Target, alpha-amylase from Actinomycetes: MAGEYTLAASAPAFRPAALPVTVQAARETRQDVELAGGAVLRGTVRAGGGRPVEDARVTLLDAAGNVVDTLTTGGDGTFRFVDLSSGEYTVIAAGYPPVATVLQVAGGGRTERDLQLGHED

Starting nanobody, numbered sequentially along the chain: EVQLVESGGGLVQPGGSLRLSCAASGFTFKVLMEWWVRQAPGKGLEWVSEIFVWDGSTKYADSVEGRFTISRDNAKNTLYLQMNSLRPEDTAVYYCAKIYVRSLGGAEVSHSRGQGTLVTVSS

Folding the sequences together gives this model.
């Protein structure tokens, strides 16, 4: 079948991204001086084995599904969103498969959430 | 449910070009990000390119940068991958994938991947 398949590899052995795999590595939020609606959400994007992932796209949605902000991780795999109002957010790390985590951000607080990309063992 | 169908694969000689398409059907409320991945024979999945729909920004794997171009047609809800200067190492099944928001008034995030289209680069 020209143009369809030449691979011996099986699609069933393929790790489908459709499975909701959410791995959370919550860390205690450091208390900071509250700014007017200035909550902070930060964390690290990690691959298997805990290795930080550079240049991963991280996107933040508000409770209505609107994009609030997006950025790419630096060399240490970290991301940081600032000046957030309190409320429910969804943070998405883009990889294959992607990972999405819903979390609550307190007013003026700092929330830390690590995101795990890639196939779990 | 969102269905993704890739097309445009085939047999092409080294140095040639192909354009892959990824058509989406079903209900898609808001697409956030789209990308292409590929799987060469006997190898794992390799990320190729992505486009962030919100601002149109793109990224490419080092192995394809300068040769491949990702784009989308918002009116047709179709993703493309223009592949130029193809090499035997580009031989793979190419898959498209999307992250999207499914619910009215909510942030319910889902993702989908297509079944793939085969690209063979060979003399």
């Amino acid at each position: 079948m020209a143009g369809e398949y030449t691979l011996a590899a099986s699609a069933p052995a393929f790790r489908p991204a459709a499975l909701p795999v959410t791995v959370q590595a919550a860390r205690e939020t450091r208390q900071d001086v509250e700014l007017a609606g200035g909550a902070v959400l930060r964390g690290t994007v990690r691959a298997g084995g805990g290795r930080p992932v550079e240049d991963a796209r991280v996107t933040l949605l508000d409770a209505a599904g609107n994009v609030v902000d997006t950025l790419t991780t630096g060399g240490d795999g970290t991301f940081r969103f600032v000046d957030l109002s309190s409320g429910e957010y969804t943070v998405i790390a883009a990889g294959y498969p992607p990972v999405a985590t819903v979390l609550q951000v307190a007013g003026g607080g700092r929330t830390e959430r690590d995101l795990q990309l890639g196939h779990e063992d | 449910e969102v269905q993704l169908v890739e097309s445009g694969g085939g047999l092409v000689q080294p140095g040639g070009s192909l354009r892959l398409s990824c058509a989406a059907s079903g209900f898609t409320f808001k697409v956030l990000m789209e990308w292409w991945v590929r799987q060469a024979p006997g190898k794992g999945l390799e990320w190729v390119s992505e486009i962030f729909v919100w601002d149109g920004s793109t990224k490419y794997a080092d192995s394809v940068e300068g040769r491949f171009t990702i784009s989308r047609d918002n009116a047709k809800n179709t993703l493309y991958l223009q592949m130029n200067s193809l090499r035997p190492e580009d031989t793979a099944v190419y898959y498209c994938a999307k992250i999207y928001v499914r619910s009215l008034g909510g942030a319910e995030v889902s993702h989908s991947r297509g079944q793939g289209t085969l690209v063979t680069v060979s003399s």

All structures and binding outcomes below were computed predictions, and none was measured.

Trial 1 introduced W54Y/Y100G/H111I, which, per the model, probably left recognition of the target intact. In the binder's CDR2, W54 had rested against target V67, D69 and T70, whereas the smaller tyrosine reached only V67. In CDR3, I111 gave up the histidine's packing against target P98, and position 100 had no stable contact in either form. The pose shifted, and binder K30 lost its hydrogen bonds, while binder L32 moved from target L61 to T59 and binder V101 met L61. These gains may have offset the losses. The starting design remained the running best.

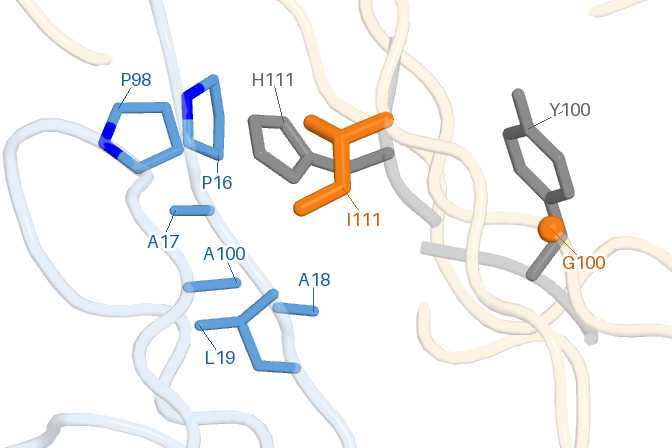
H111I and Y100G, with old side chains in gray, new ones in orange, and target residues including P98 and A100 in blue. Here and below, any dashes link polar atoms that lie close in one sampled model; only those that persist from model to model count as bonds in the text.

Trial 2 tested I99L/V101T/H111L, all in CDR3, and predicted affinity for the target improved greatly. Binder L111 lay against both Y96 and P98 of the target, where histidine had engaged only P98. L99 kept the contacts with target I92 and P98, and position 101 stayed marginal. The pose shifted, adding a hydrogen bond from the binder's A107 backbone to target T90 and shedding some packing elsewhere. Leucine plausibly suited the tyrosine and proline rings better than the more polar histidine, although no substitution was tested alone. This variant became the running best.

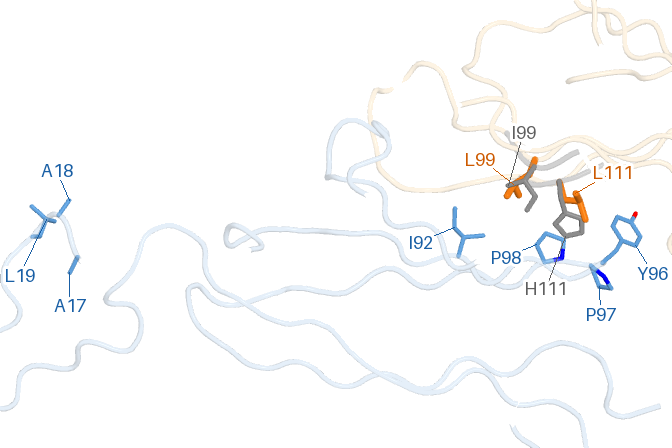
H111L and I99L beside target I92, Y96, P97 and P98.

In trial 3, G105H/A107D made for a much worse predicted binder. Binder A107 had contacted target A63 and hydrogen-bonded through its backbone to T90. In the shifted pose, aspartate only grazed target T90 and V102, while binder H105 remained as peripheral as the glycine before it. A charge without a partner may have been costly, as may the loss of glycine's flexibility in CDR3. Neither substitution was kept.

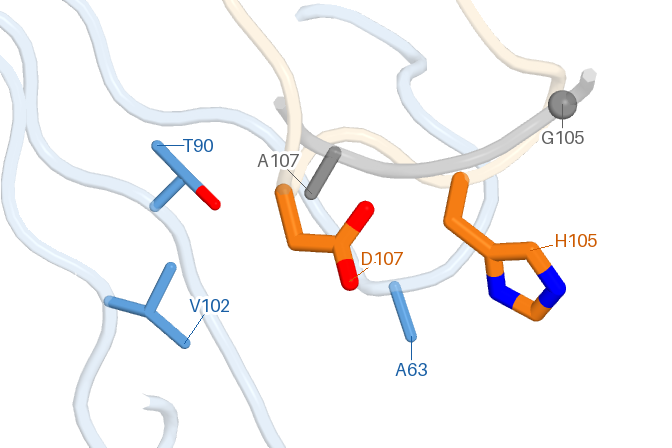
A107D and G105H near target A63, T90 and V102, with the old binder overlaid on the new pose.

Trial 4, A97Y/E108L, was likely a large setback. The small binder residue A97 had sat directly against target Y96, while E108 had made no lasting contact. The variant could not be placed reliably on the target, so its contacts were unknown. One reasonable inference was that a tyrosine ring did not fit where a methyl group had met Y96. The running best was unchanged.

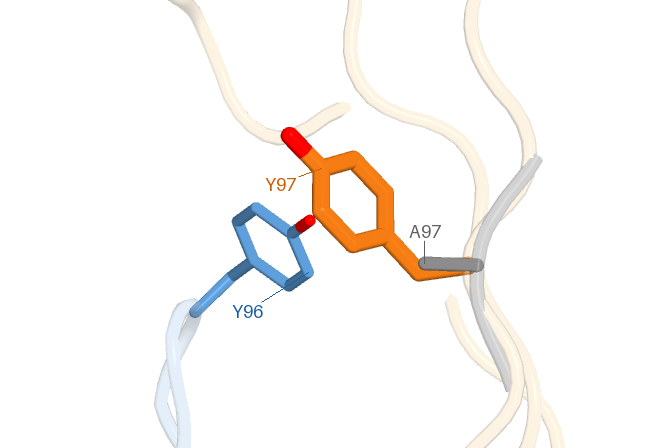
A97Y beside target Y96, with the variant placed on the earlier design's pose.

Trial 5 introduced K30G/F52P, which, per the model, probably impaired recognition severely. Binder F52 in CDR2 had covered R57, T59 and T70 on the target's strands, whereas K30 in CDR1 had only skimmed the target's A64 to N66 loop. No dependable pose emerged. Proline removed an aromatic surface and may also have distorted the backbone, making F52P the more plausible cause, though the pair was not separated. Both were dropped.

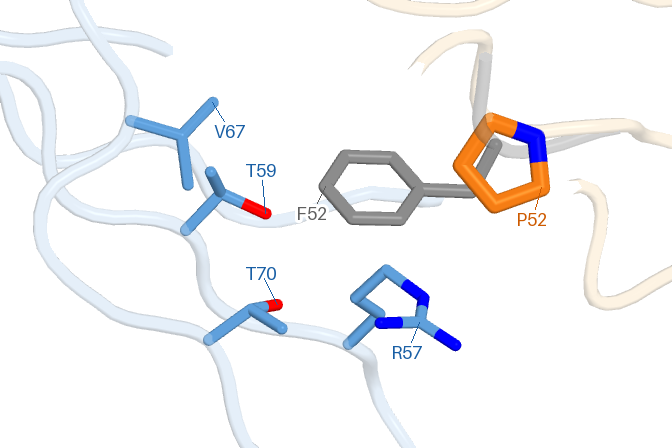
F52P near target R57, T59, V67 and T70, with the variant placed on the earlier design's pose.

Trial 6 tested W35Y/A107I, and predicted affinity weakened. In the binder's CDR1, Y35 still met target Y96 and P98, though with a smaller ring. Binder I107 lay along target A63, A64 and G65 but lacked the backbone hydrogen bond to T90. Elsewhere, binder M33 left target A94 and binder L99 left target I92, while V109 gained target A100. The added loop contact apparently did not repay the losses, and the variant was set aside.

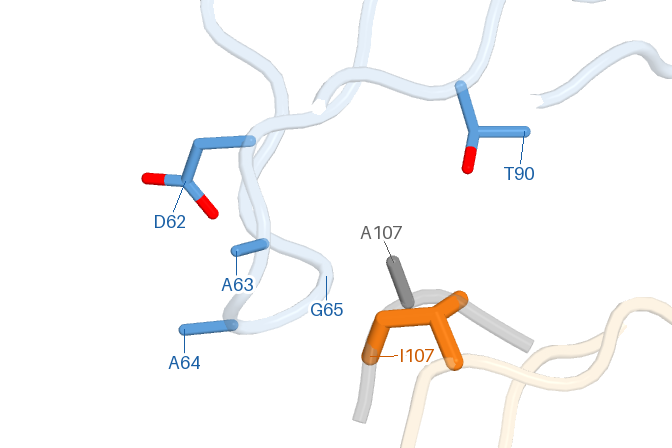
A107I beside target D62 to G65 and T90, with the old binder overlaid on the new pose.

In trial 7, L32P/W35Y made for a much worse binder in the prediction. Binder L32 had nestled against target L61, but proline only brushed L61 and I92. Y35 again retained target Y96 and P98, and binder K30 and W47 picked up target G65 and Y96, respectively. Lost hydrophobic contact and a constrained CDR1 backbone could explain the decline, although W35Y may have contributed as well. Neither was carried forward.

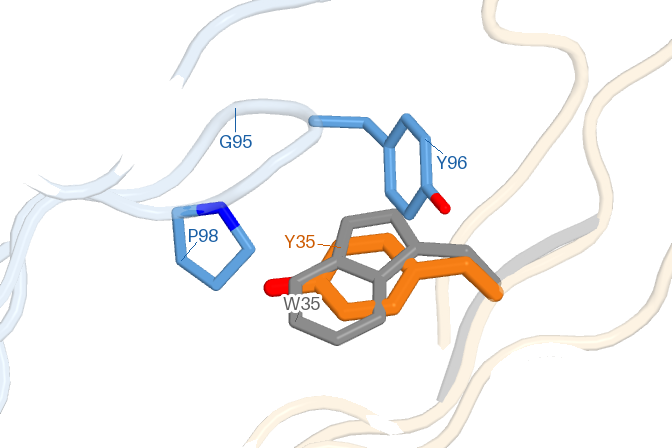
W35Y against target G95, Y96 and P98, with the old binder overlaid on the new pose.

Trial 8, A107W/L111V, was likely a setback. In a shifted pose, binder W107 spread across target L61, A63, A64, G65 and T90, with a hydrogen bond to the A63 backbone replacing the one to T90. The shorter V111 kept target P98 but no longer reached Y96. Losing that contact may have outweighed the tryptophan's broad footprint, or the large ring may itself have displaced CDR3. The running best stood.

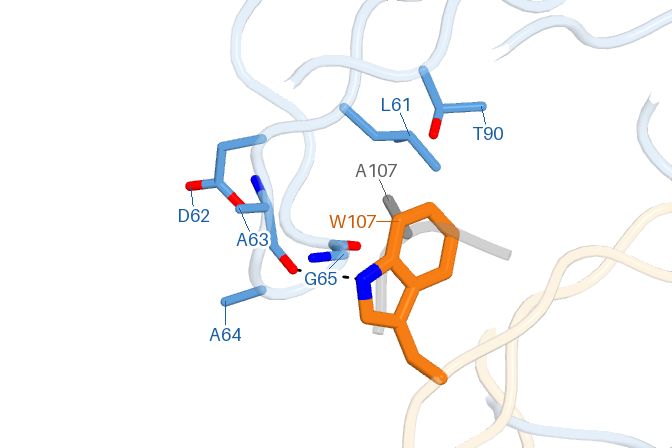
A107W beside target L61 to G65 and T90, with the old binder overlaid on the new pose.

Trial 9 introduced K30N/L99I/A107H, which the model suggested probably impaired recognition. Binder N30 hydrogen-bonded to the target's G65 backbone, and H107 exchanged the alanine's contacts for a hydrogen bond to target E88 and packing against V102. I99 traded target I92 for A94. As the pose moved, other packing formed, but binder L32, W35 and V37 lost target L61, P98 and Y96, respectively. The new polar contacts seemed a poor exchange for that hydrophobic fit, and none of the substitutions was kept.

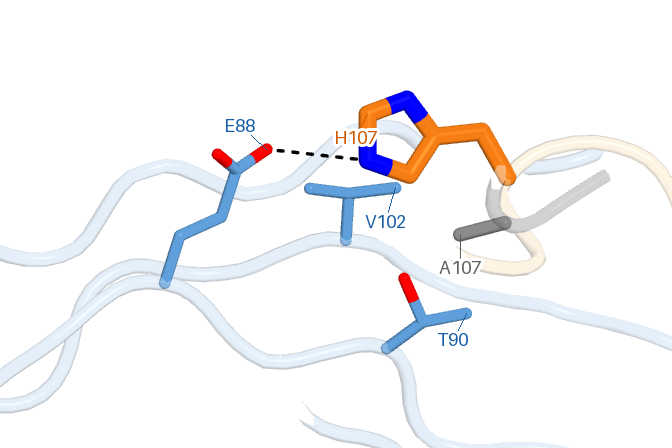
A107H near target E88, T90 and V102, with the old binder overlaid on the new pose.

Trial 10 tested G106I/A107L, and computed affinity fell sharply. The pose shifted, leaving binder L107 only loosely near target L61, the adjoining loop and T90, without the alanine's packing or backbone hydrogen bond. Binder position 106 was marginal before and after. Glycine permits backbone angles that branched isoleucine disfavors, so CDR3 may have lost a shape it needed. The variant was discarded.

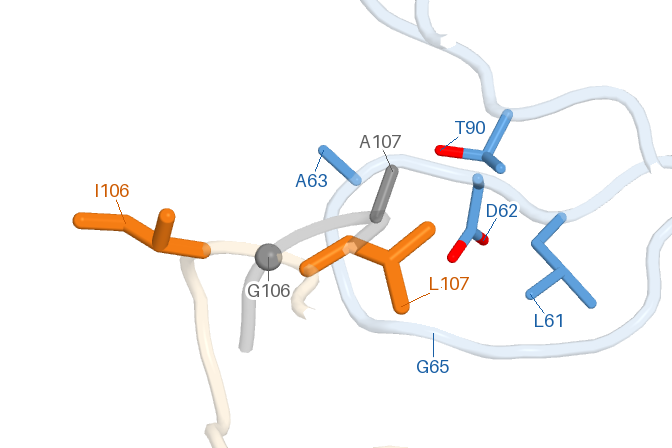
A107L and G106I near target L61, A63, G65 and T90, with the old binder overlaid on the new pose.

In trial 11, L32V/F52W/G105W made for a worse predicted binder. Binder W52 kept target R57 and reached A94, but gave up the phenylalanine's contacts with T59 and T70. V32 still met target L61, W105 hardly engaged the target, and binder K30 gained a hydrogen bond to the target's A64 backbone. The larger ring at 52 perhaps matched the strand surface less well. The running best did not change.

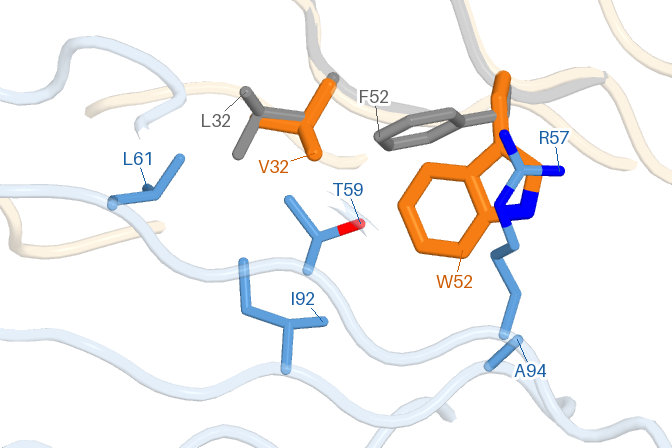
F52W and L32V among target R57, T59, L61, I92 and A94, with the old binder overlaid on the new pose.

Trial 12, K59E/V109T, was likely a major setback. Binder K59 in CDR2 had formed a salt bridge with target D55 and a hydrogen bond to its backbone, while V109 had only light contact with target L61, I92 and A100. The prediction gave no trustworthy placement for the variant. Charge reversal offered the simplest explanation, since glutamate would repel the aspartate that lysine had attracted, but a role for V109T could not be excluded. Neither was retained.

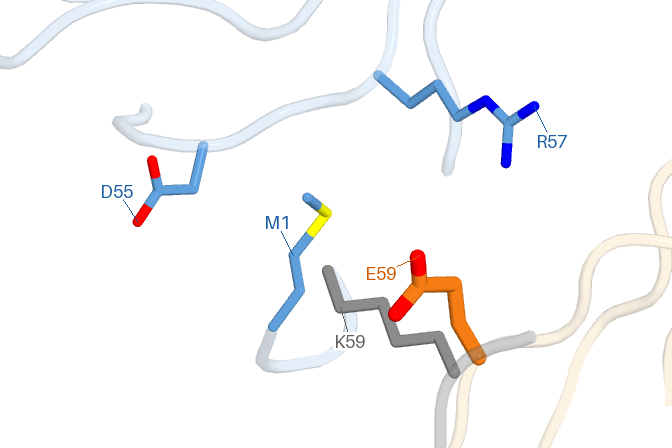
K59E near target M1, D55 and R57.

Trial 13 introduced K30S/W35F/F52A, which, per the model, probably impaired recognition. Binder A52 scarcely reached target R57 and lost T59 and T70. F35 preserved contact with target Y96 and P98, and S30 had no stable partner. In the shifted pose, binder M33 and E50 engaged target R57, the latter by a salt bridge, and binder W47 met target Y96, but the hydrogen bond to target T90 disappeared. The rearrangement apparently could not replace the lost aromatic surface, and the variant was dropped.

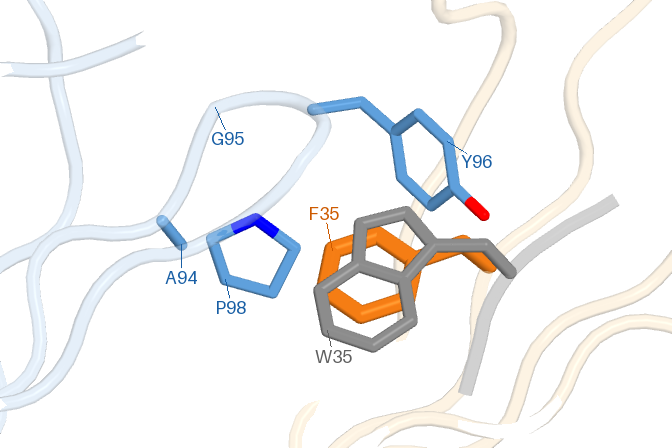
W35F beside target A94, G95, Y96 and P98.

Trial 14 tested M33F/A107L, and predicted affinity improved. In CDR1, binder F33 kept the methionine's contact with target A94 and added R57, whose flat, charged end can pair favorably with an aromatic ring. Binder L107 settled against target L61 and G65 in place of A63 and T90. The pose shifted, binder V109 gained target A100, and binder S57 lost its hydrogen bond to target R57. A107L had fared very differently alongside G106I, so either its value depended on the neighboring glycine or F33 supplied the gain. Both substitutions entered the running best.

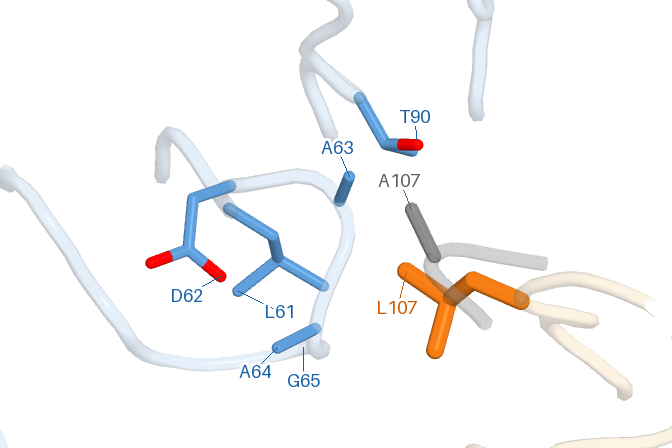
A107L beside target L61 to G65 and T90, with the old binder overlaid on the new pose.

In trial 15, K30R/G56D/L104D made for a much worse modelled binder. Binder R30 kept the lysine's hydrogen bond to the target's G65 backbone and added one to N66. Binder positions 56 and 104 had no persistent contact before or after. Nevertheless, the pose moved, binder L107 slid from target L61 and G65 to I92, and V109 lost target A100. Contacts at the substituted sites did not explain the decline, which may have come from altered loop shape or charge. The running best was retained.

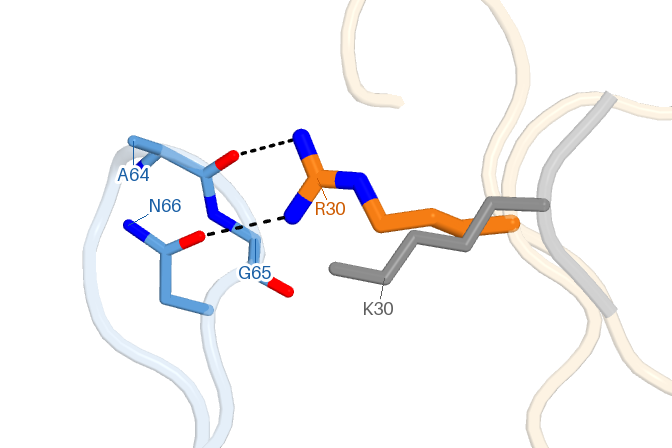
K30R near target A64, G65 and N66, with the old binder overlaid on the new pose.

Trial 16, R102N/L104Y/L111I, was likely a large setback. Binder L111 had pressed against target Y96 and P98, whereas isoleucine only grazed Y96. Binder positions 102 and 104 still lacked stable partners. The pose shifted, binder L107 again left target L61 and G65, and K30 switched its hydrogen bond from target G65 to N66. Branching nearer the backbone may have fitted position 111 poorly, though indirect effects of the other substitutions remained possible. None was kept.

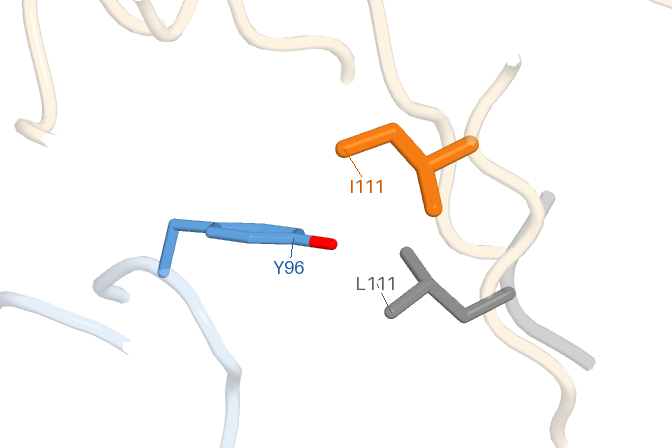
L111I beside target Y96, with the old binder overlaid on the new pose.

The best design overall came from trial 14, carried M33F/I99L/V101T/A107L/L111 in place of H111, and was predicted to bind far better than the start: EVQLVESGGGLVQPGGSLRLSCAASGFTFKVLFEWWVRQAPGKGLEWVSEIFVWDGSTKYADSVEGRFTISRDNAKNTLYLQMNSLRPEDTAVYYCAKLYTRSLGGLEVSLSRGQGTLVTVSS

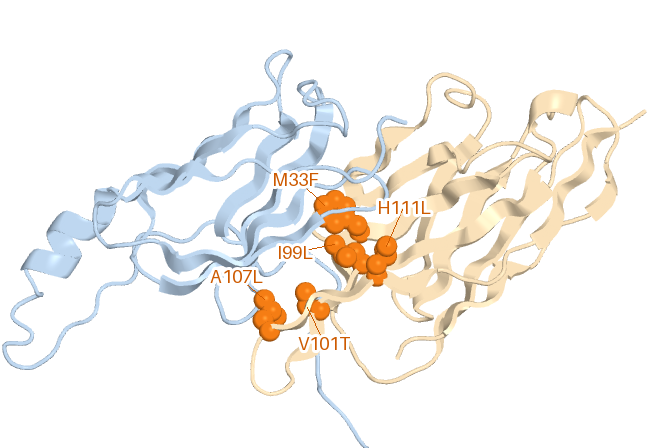
The final complex, with the target in pale blue, the binder in pale orange, and side chains that differ from the start as orange spheres.

The predictions favored a closely fitted hydrophobic surface around target Y96 and P98, supplied by binder W35, L99 and L111, a small A97, and framework V37 and L45. Leucine at 111 packed against both target rings, which histidine, valine and isoleucine did not. Around target R57, T59, V67 and T70, the favored binder presented aromatic F33, F52 and W54, with a positive K59 to pair with target D55. Binder L32 and L107 covered target L61, while V109 met target A100 and K30 bonded to the target's G65 backbone.

The predictions disfavored variants with proline at binder 32 or 52, a smaller ring at 35, bulk at 97, an acid at 59 or 107, or replacements for the CDR3 glycines at 105 and 106. Because substitutions always came in groups, these preferences remained inferences. Across the series, preserving the hydrophobic fit appeared to matter more than adding hydrogen bonds around its edge.